A phenylalanine on a loop between helices lay at the centre of the binding site on this target, a MazG nucleotide pyrophosphohydrolase domain-containing protein from Gammaproteobacteria. All structures and binding outcomes here were predicted by a model, and none was measured in an assay.

Target sequence: MKLKHGPALSQAQEIQKNVAKVGFDFETVEDAYTKLEEELDEFKQALKNQNSNEIQDEFGDCLFSLVNVGRKLGISSESSLLSTIHKFRSRFAFIEEQAIKQQRTLEDMTLSEMDELWNQAKRQLKSGEKPHAIQHEILEK

Starting minibinder, 63 residues: PPEPRLTPEDRAALEMLLKAYAGYDTPGARRLRALLALYDADPDDPATRAALYEFVRAIRGEQ

This is the structural model for those sequences.
């Protein structure tokens, strides 16, 4: 089975599913969420200590705990994050398209102008509509 | 054939699982802690080894 080497969120969720079968599971989503809050507090402590190894470790623990909350809710963590990534890319592609239509570059735009285009992208792309005429090279994944 | 003695890597994985669920009294945690105590007292007991390897396989995705 290749899940040992798949995307990290999927690996975390598979481990959590398997250990649940041998009795390692929270009774409720609320218990899993409480564990996430504990890990977030440990991460905040690591930031205060400014220990880079501790920061890296506690950040991973936070991600693992959040995946476990998602699992208890029936959420695929990998799919959920990919959906957010797609939304981000689509809105950014909209901003690039608008800059091209205005014969500008993103470097020429103020933060206020980019914020307005971002809000416009959110409104226009809410229905799932994709931006027009994006160059293949810009969108190649 | 009986399962082998725990490798240091497998022992560490079981201890990490207990840490990941620390503070929650799960049936798995109670059983695993009891099995590790039995293992430390008698590492050659085949029933204890077999039971510990149920948890090892769950962690490694071999079930």
């Amino acid at each position: 089975m290749k899940l040992k080497h798949g995307p990290a969120l999927s690996q975390a969720q598979e481990i959590q599913k398997n250990v649940a079968k041998v009795g390692f599971d929270f009774e409720t989503v609320e218990d899993a969420y409480t564990k996430l809050e504990e890990e977030l507090d440990e991460f905040k402590q690591a930031l205060k200590n400014q220990n880079s190894n501790e920061i890296q470790d506690e950040f991973g623990d936070c991600l693992f705990s959040l995946v476990n909350v998602g699992r208890k809710l029936g959420i695929s963590s990998e799919s959920s994050l990919l959906s957010t990534i797609h939304k981000f890319r689509s809105r950014f592609a909209f901003i690039e398209e608008q800059a091209i239509k205005q014969q500008r570059t993103l470097e020429d735009m103020t933060l206020s102008e980019m914020d307005e285009l971002w809000n416009q992208a959110k409104r226009q792309l809410k229905s799932g509509e994709k931006p027009h005429a994006i160059q293949h090279e810009i969108l190649e994944k | 054939p009986p399962e082998p003695r725990l490798t240091p890597e497998d022992r560490a994985a079981l201890e990490m699982l207990l840490k990941a669920y620390a503070g929650y009294d799960t049936p798995g945690a109670r059983r695993l802690r009891a099995l590790l105590a039995l293992y430390d007292a008698d590492p050659d007991d085949p029933a204890t080894r077999a039971a510990l390897y149920e948890f090892v396989r769950a962690i490694r995705g071999e079930q």

That phenylalanine, target F24, was surrounded by binder L17, L18 and Y21 from helix 1, A29 and L32 from helix 2, and F55 from helix 3. Each variant was made from the baseline, meaning the best design so far, and compared with it.

## Variant 1: L18A

L18A underperformed the baseline in silico. The helix 1 leucine had packed against target F24, which alanine hardly reached, so the ring probably lost part of its hydrophobic cover.

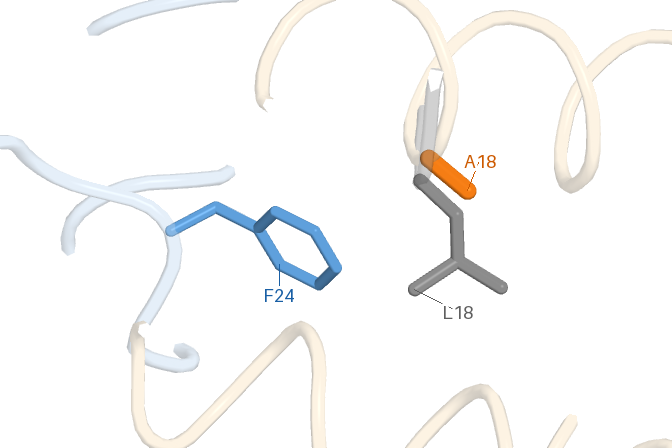
L18A beside target F24, with the old side chain in gray, the new one in orange and the target in blue. Each close-up shows one of several predicted models, with close polar atoms joined by dashes; the discussion ignores those that don't recur across predictions.

## Variant 2: L17R

L17R underperformed by a wide margin. Leucine had rested on target V19 and F24, and with arginine the binder could not be placed reliably. A charged group was presumably too costly to bury in this nonpolar patch.

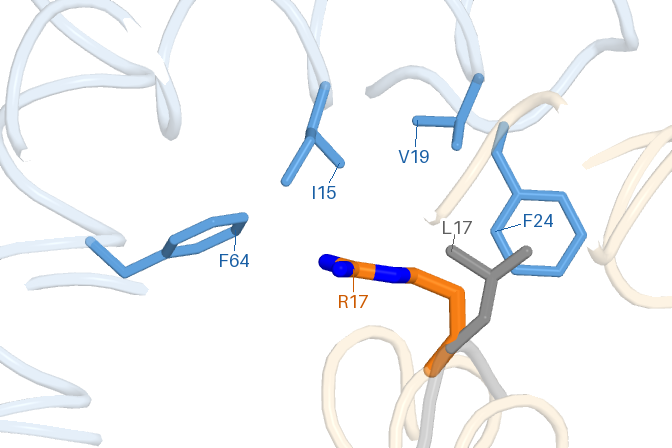
L17R with target I15, V19, F24 and F64.

## Variant 3: Y21R and A29P

Together, Y21R and A29P badly underperformed. The tyrosine had contacted target V19, F24 and F26 and hydrogen-bonded to N68, while the alanine lay against F24. No dependable binding mode remained. Either exchanging a ring for a charge or putting proline into helix 2 could have been responsible.

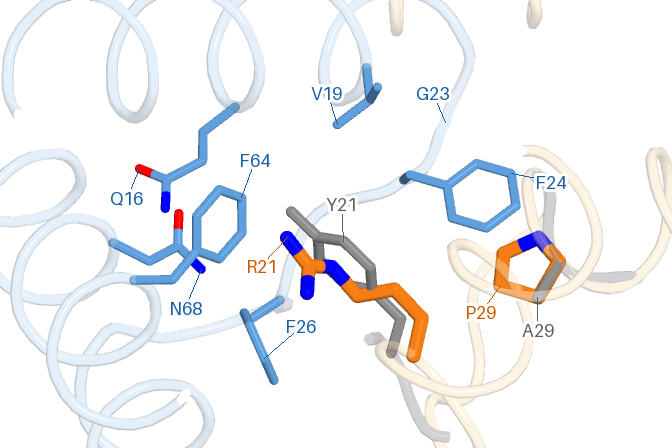
Y21R and A29P among target V19, F24, F26 and N68.

## Variant 4: L17S and A22V

The pair L17S and A22V also greatly underperformed, leaving the complex uncertain. Binder A22, in a loop, had only grazed target K35. Losing the leucine from target V19 and F24 would fit the L17R result, although these mutations were not tested separately.

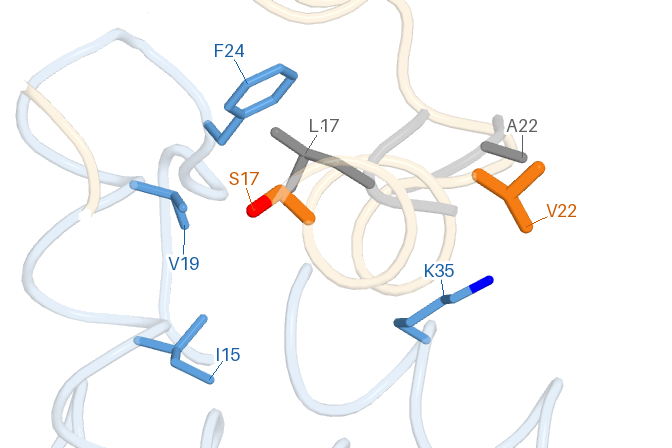
L17S and A22V with target I15, V19, F24 and K35.

## Variant 5: A47E

A47E roughly matched the baseline and was not kept. Neither side chain at this helix 3 position made lasting contact with the target.

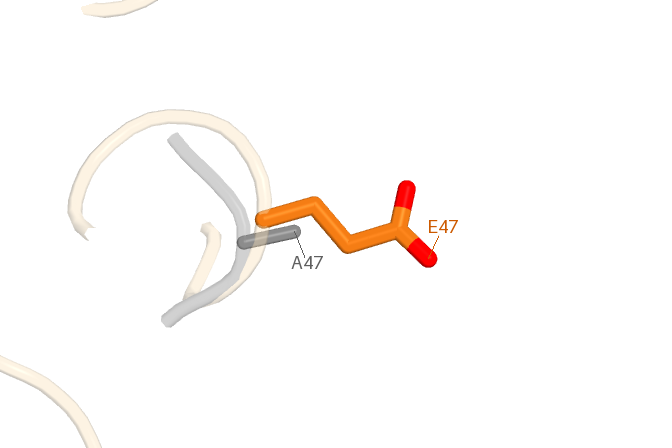
A47E, with no target residue near enough to draw.

## Variant 6: D10E

With D10E, predicted performance hardly moved, and the baseline stood. Neither acid engaged the target from this spot in helix 1. Elsewhere, binder Y24 gained a hydrogen bond to the target D31 backbone, without evident benefit.

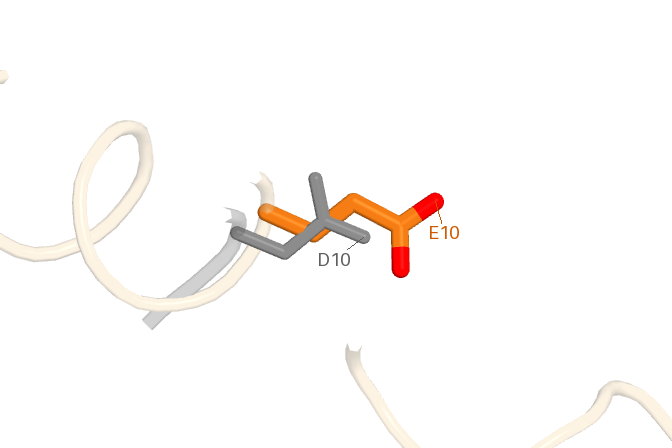
D10E, with no target residue in range.

## Variant 7: Y21F and R60Y

Combining Y21F with R60Y gave a near tie, and neither was retained. Binder F21 lost the hydrogen bond to target N68 and the contact with V19, but lay against F24, D25 and F26. Position 60, in helix 3, traded a backbone hydrogen bond to target K4 for packing with M1. The tyrosine hydroxyl seemed dispensable, unless the mutations offset each other.

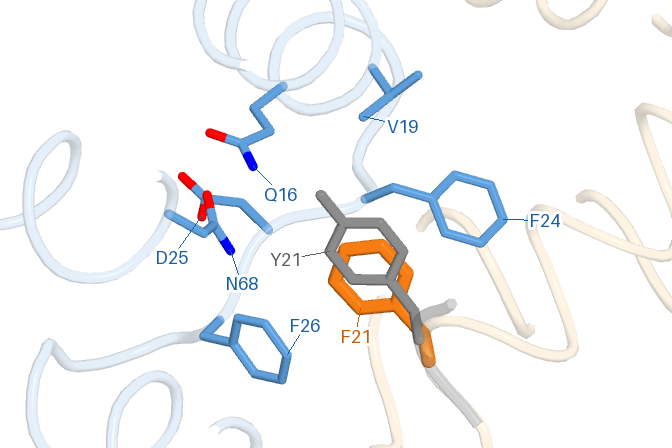
Y21F with target V19, F24, D25, F26 and N68.

## Variant 8: A22S

A22S outperformed the baseline in silico and was carried forward. Where alanine had merely brushed target K35, serine hydrogen-bonded to it through both backbone and side chain. Binder K19 also gained a salt bridge with target D61. A small hydroxyl-bearing residue plausibly suited this polar edge of the site.

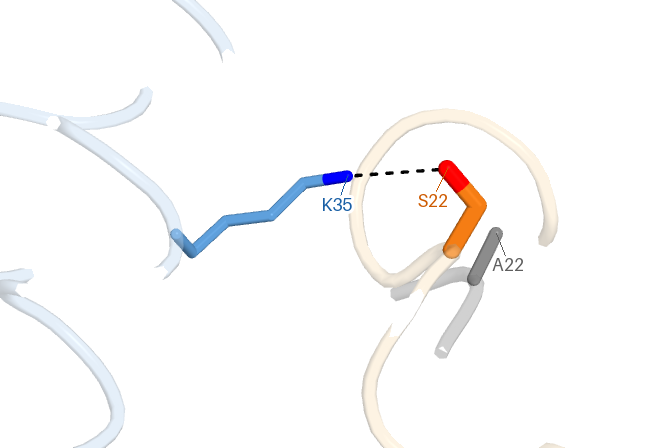
A22S next to target K35.

## Variant 9: Y21F and F55E

Y21F paired with F55E heavily underperformed the new baseline. F21 packed as in variant 7, but glutamate kept little of the contact F55 had made with target V22 and F24. Binder L18 and A29 also came off target F24, and binder A20 off target F64. The earlier tolerance of Y21F suggested that charge beside the hydrophobic patch was the problem, though F55E was never tried alone.

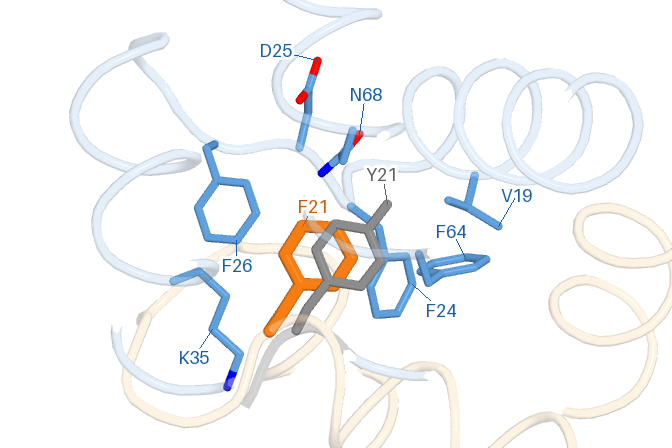
Y21F with target F24, D25, F26, F64 and N68.

## Variant 10: L35A

L35A outperformed the baseline and replaced it. Neither residue at this helix 2 position held a steady target contact, so direct contacts did not explain the gain. The effect may have been indirect, since binder Y24 now packed against target K35 and binder R31 hydrogen-bonded to the target V22 backbone.

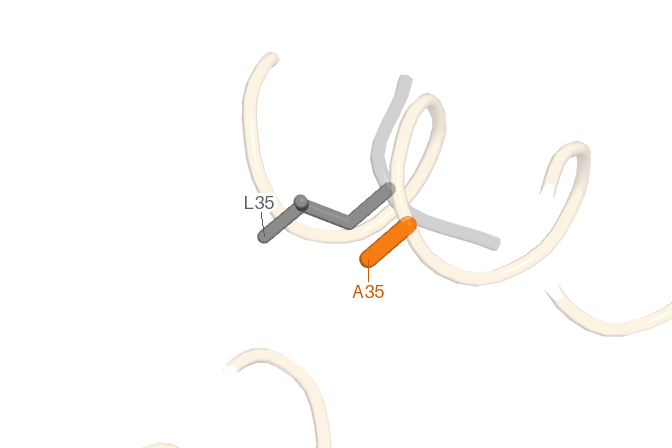
L35A, with no target residue close enough to show.

## Variant 11: K19R

K19R came out about level and was not adopted. Arginine kept this helix 1 position's backbone hydrogen bond to target K35 but lost the salt bridges with E42 and D61, which therefore appeared to contribute little.

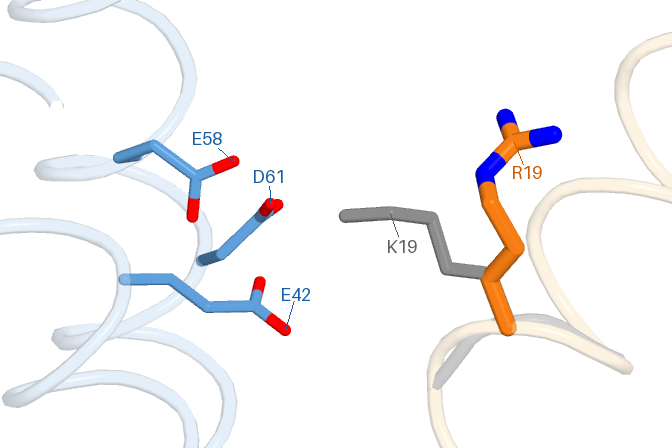
K19R near target E42, E58 and D61.

## Variant 12: R31M

In silico, R31M underperformed. Methionine could not replace the hydrogen bond that arginine had donated from helix 2 to the target V22 backbone, a likely reason for the decline. Binder Y24 also rearranged its hydrogen bonds and left target K35, while binder K19 lost its bridge to target E42.

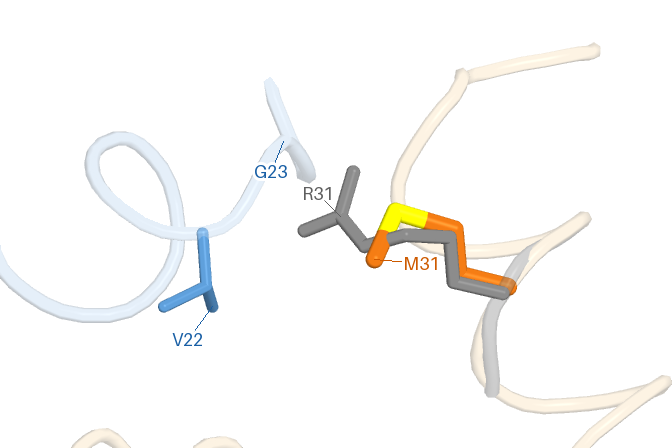
R31M beside target V22 and G23.

## Variant 13: G28N and F55W

The variant carrying G28N and F55W underperformed severely. In helix 2, glycine had made a backbone-to-backbone hydrogen bond with target G23; asparagine instead bonded through its side chain and pressed against G23 and F24. Tryptophan kept target F24 but lost V22, and binder L18 slipped off F24. Extra bulk at either position may have spoiled the close fit around the target loop.

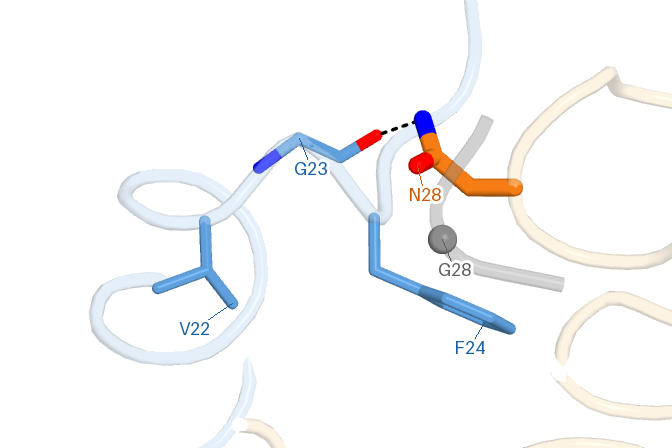
G28N with target V22, G23 and F24.

## Variant 14: A20W and A58Y

A20W and A58Y jointly underperformed the baseline. In helix 1, tryptophan added target K35, E39 and D61 to the alanine's contact with F64, while neighbouring binder K19 lost its polar contacts. In helix 3, tyrosine met target K21 and V22 but gave up N18 and V19. One or both large rings seemingly displaced more useful contacts than they supplied.

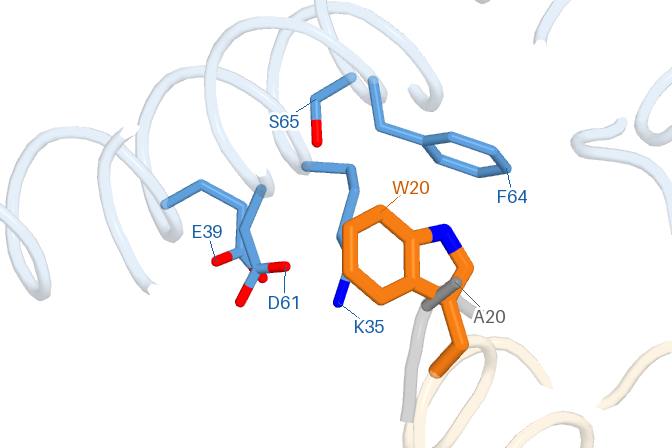
A20W among target K35, E39, D61 and F64.

## Variant 15: Y24F and T26F

Y24F together with T26F outperformed the baseline in silico, and both loop mutations were kept. Binder F24 gave up a hydrogen bond to the target D31 backbone and added T34 to its packing with target F26, D31 and K35. Binder F26 exchanged the threonine's bond to the target G23 backbone for packing along target F24, D25 and F26. Broader nonpolar contact probably outweighed the lost bonds, but neither mutation could be credited alone.

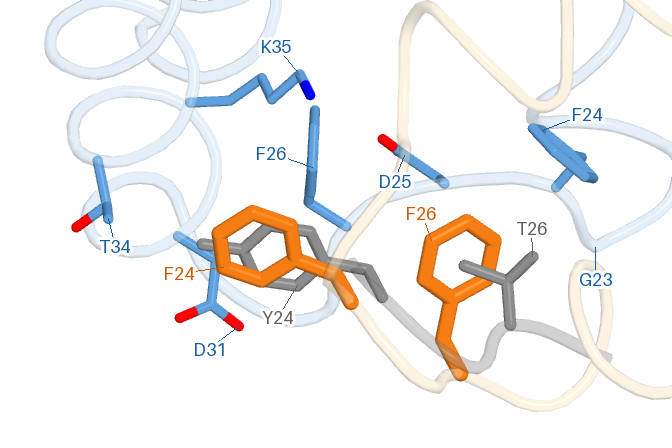
Binder mutations Y24F and T26F with target F24, D25, F26, D31, T34 and K35.

## Variant 16: G61W

G61W performed on a par with the baseline and was dropped. Near the binder's C terminus, glycine had scarcely reached target N18. Tryptophan lay against E14 and N18, but binder A58 lost its backbone hydrogen bond to N18, perhaps cancelling any gain.

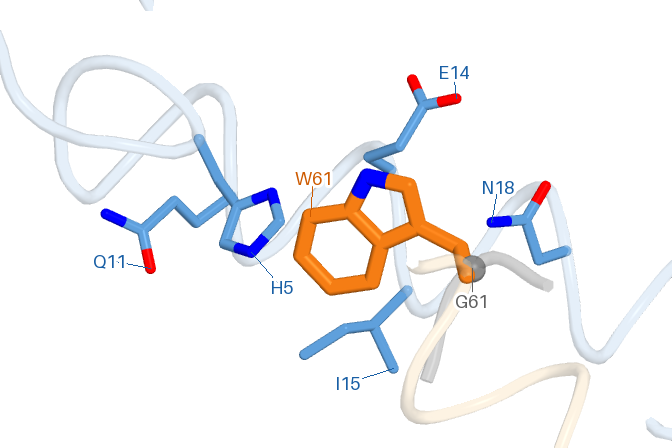
G61W near target E14, I15 and N18.

## Variant 17: R60L

R60L made no appreciable difference, leaving the baseline in place. Arginine had only skimmed target K4 and leucine did the same at L3, consistent with a peripheral position.

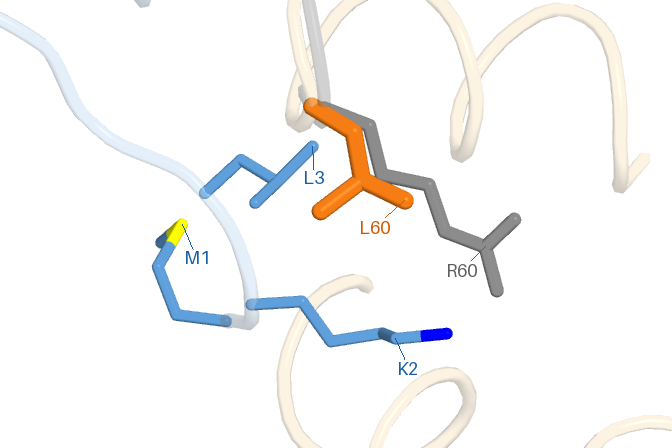
R60L with target M1, K2 and L3.

## The final design and what the predictions favored

The best design carried A22S, Y24F, T26F and L35A. It far outperformed the starting design in silico, and its interface was predicted with confidence.

Final sequence: PPEPRLTPEDRAALEMLLKAYSGFDFPGARRLRAALALYDADPDDPATRAALYEFVRAIRGEQ

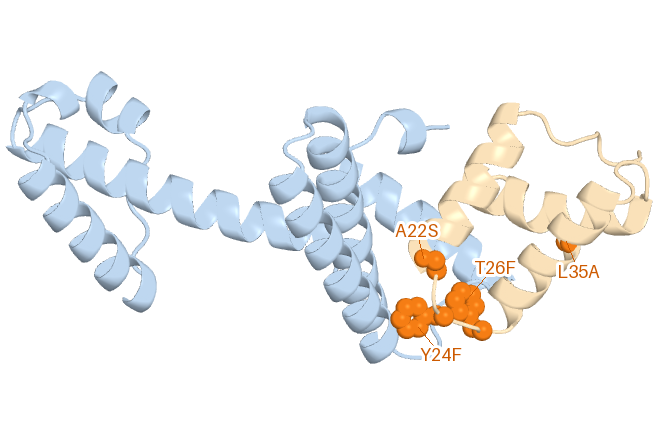
The final complex, with the target in pale blue, the binder in pale orange and the mutated side chains as orange spheres.

The predictions favored a hydrophobic enclosure for target F24 and nearby V19 and V22, built from binder L17, L18, L32, F55 and an aromatic ring at position 21. In the binder loop, they favored phenylalanines at 24 and 26, taken as a pair, and serine at 22 to meet target K35. Binder G28 and R31 supplied hydrogen bonds to the target backbone, and alanine was preferred over leucine at 35 for reasons that remained unclear.

Changes to avoid were shortening binder L18, putting a charge at 17 and removing the hydrogen-bond donor at 31. Paired mutations also cast doubt on serine at 17, valine at 22, charge at 21 or 55, proline at 29, and added bulk at 20, 28, 55 or 58. The substitutions tried at 10, 19, 47, 60 and 61 mattered little. Above all, predicted binding favored a snug nonpolar fit around the target's phenylalanine loop.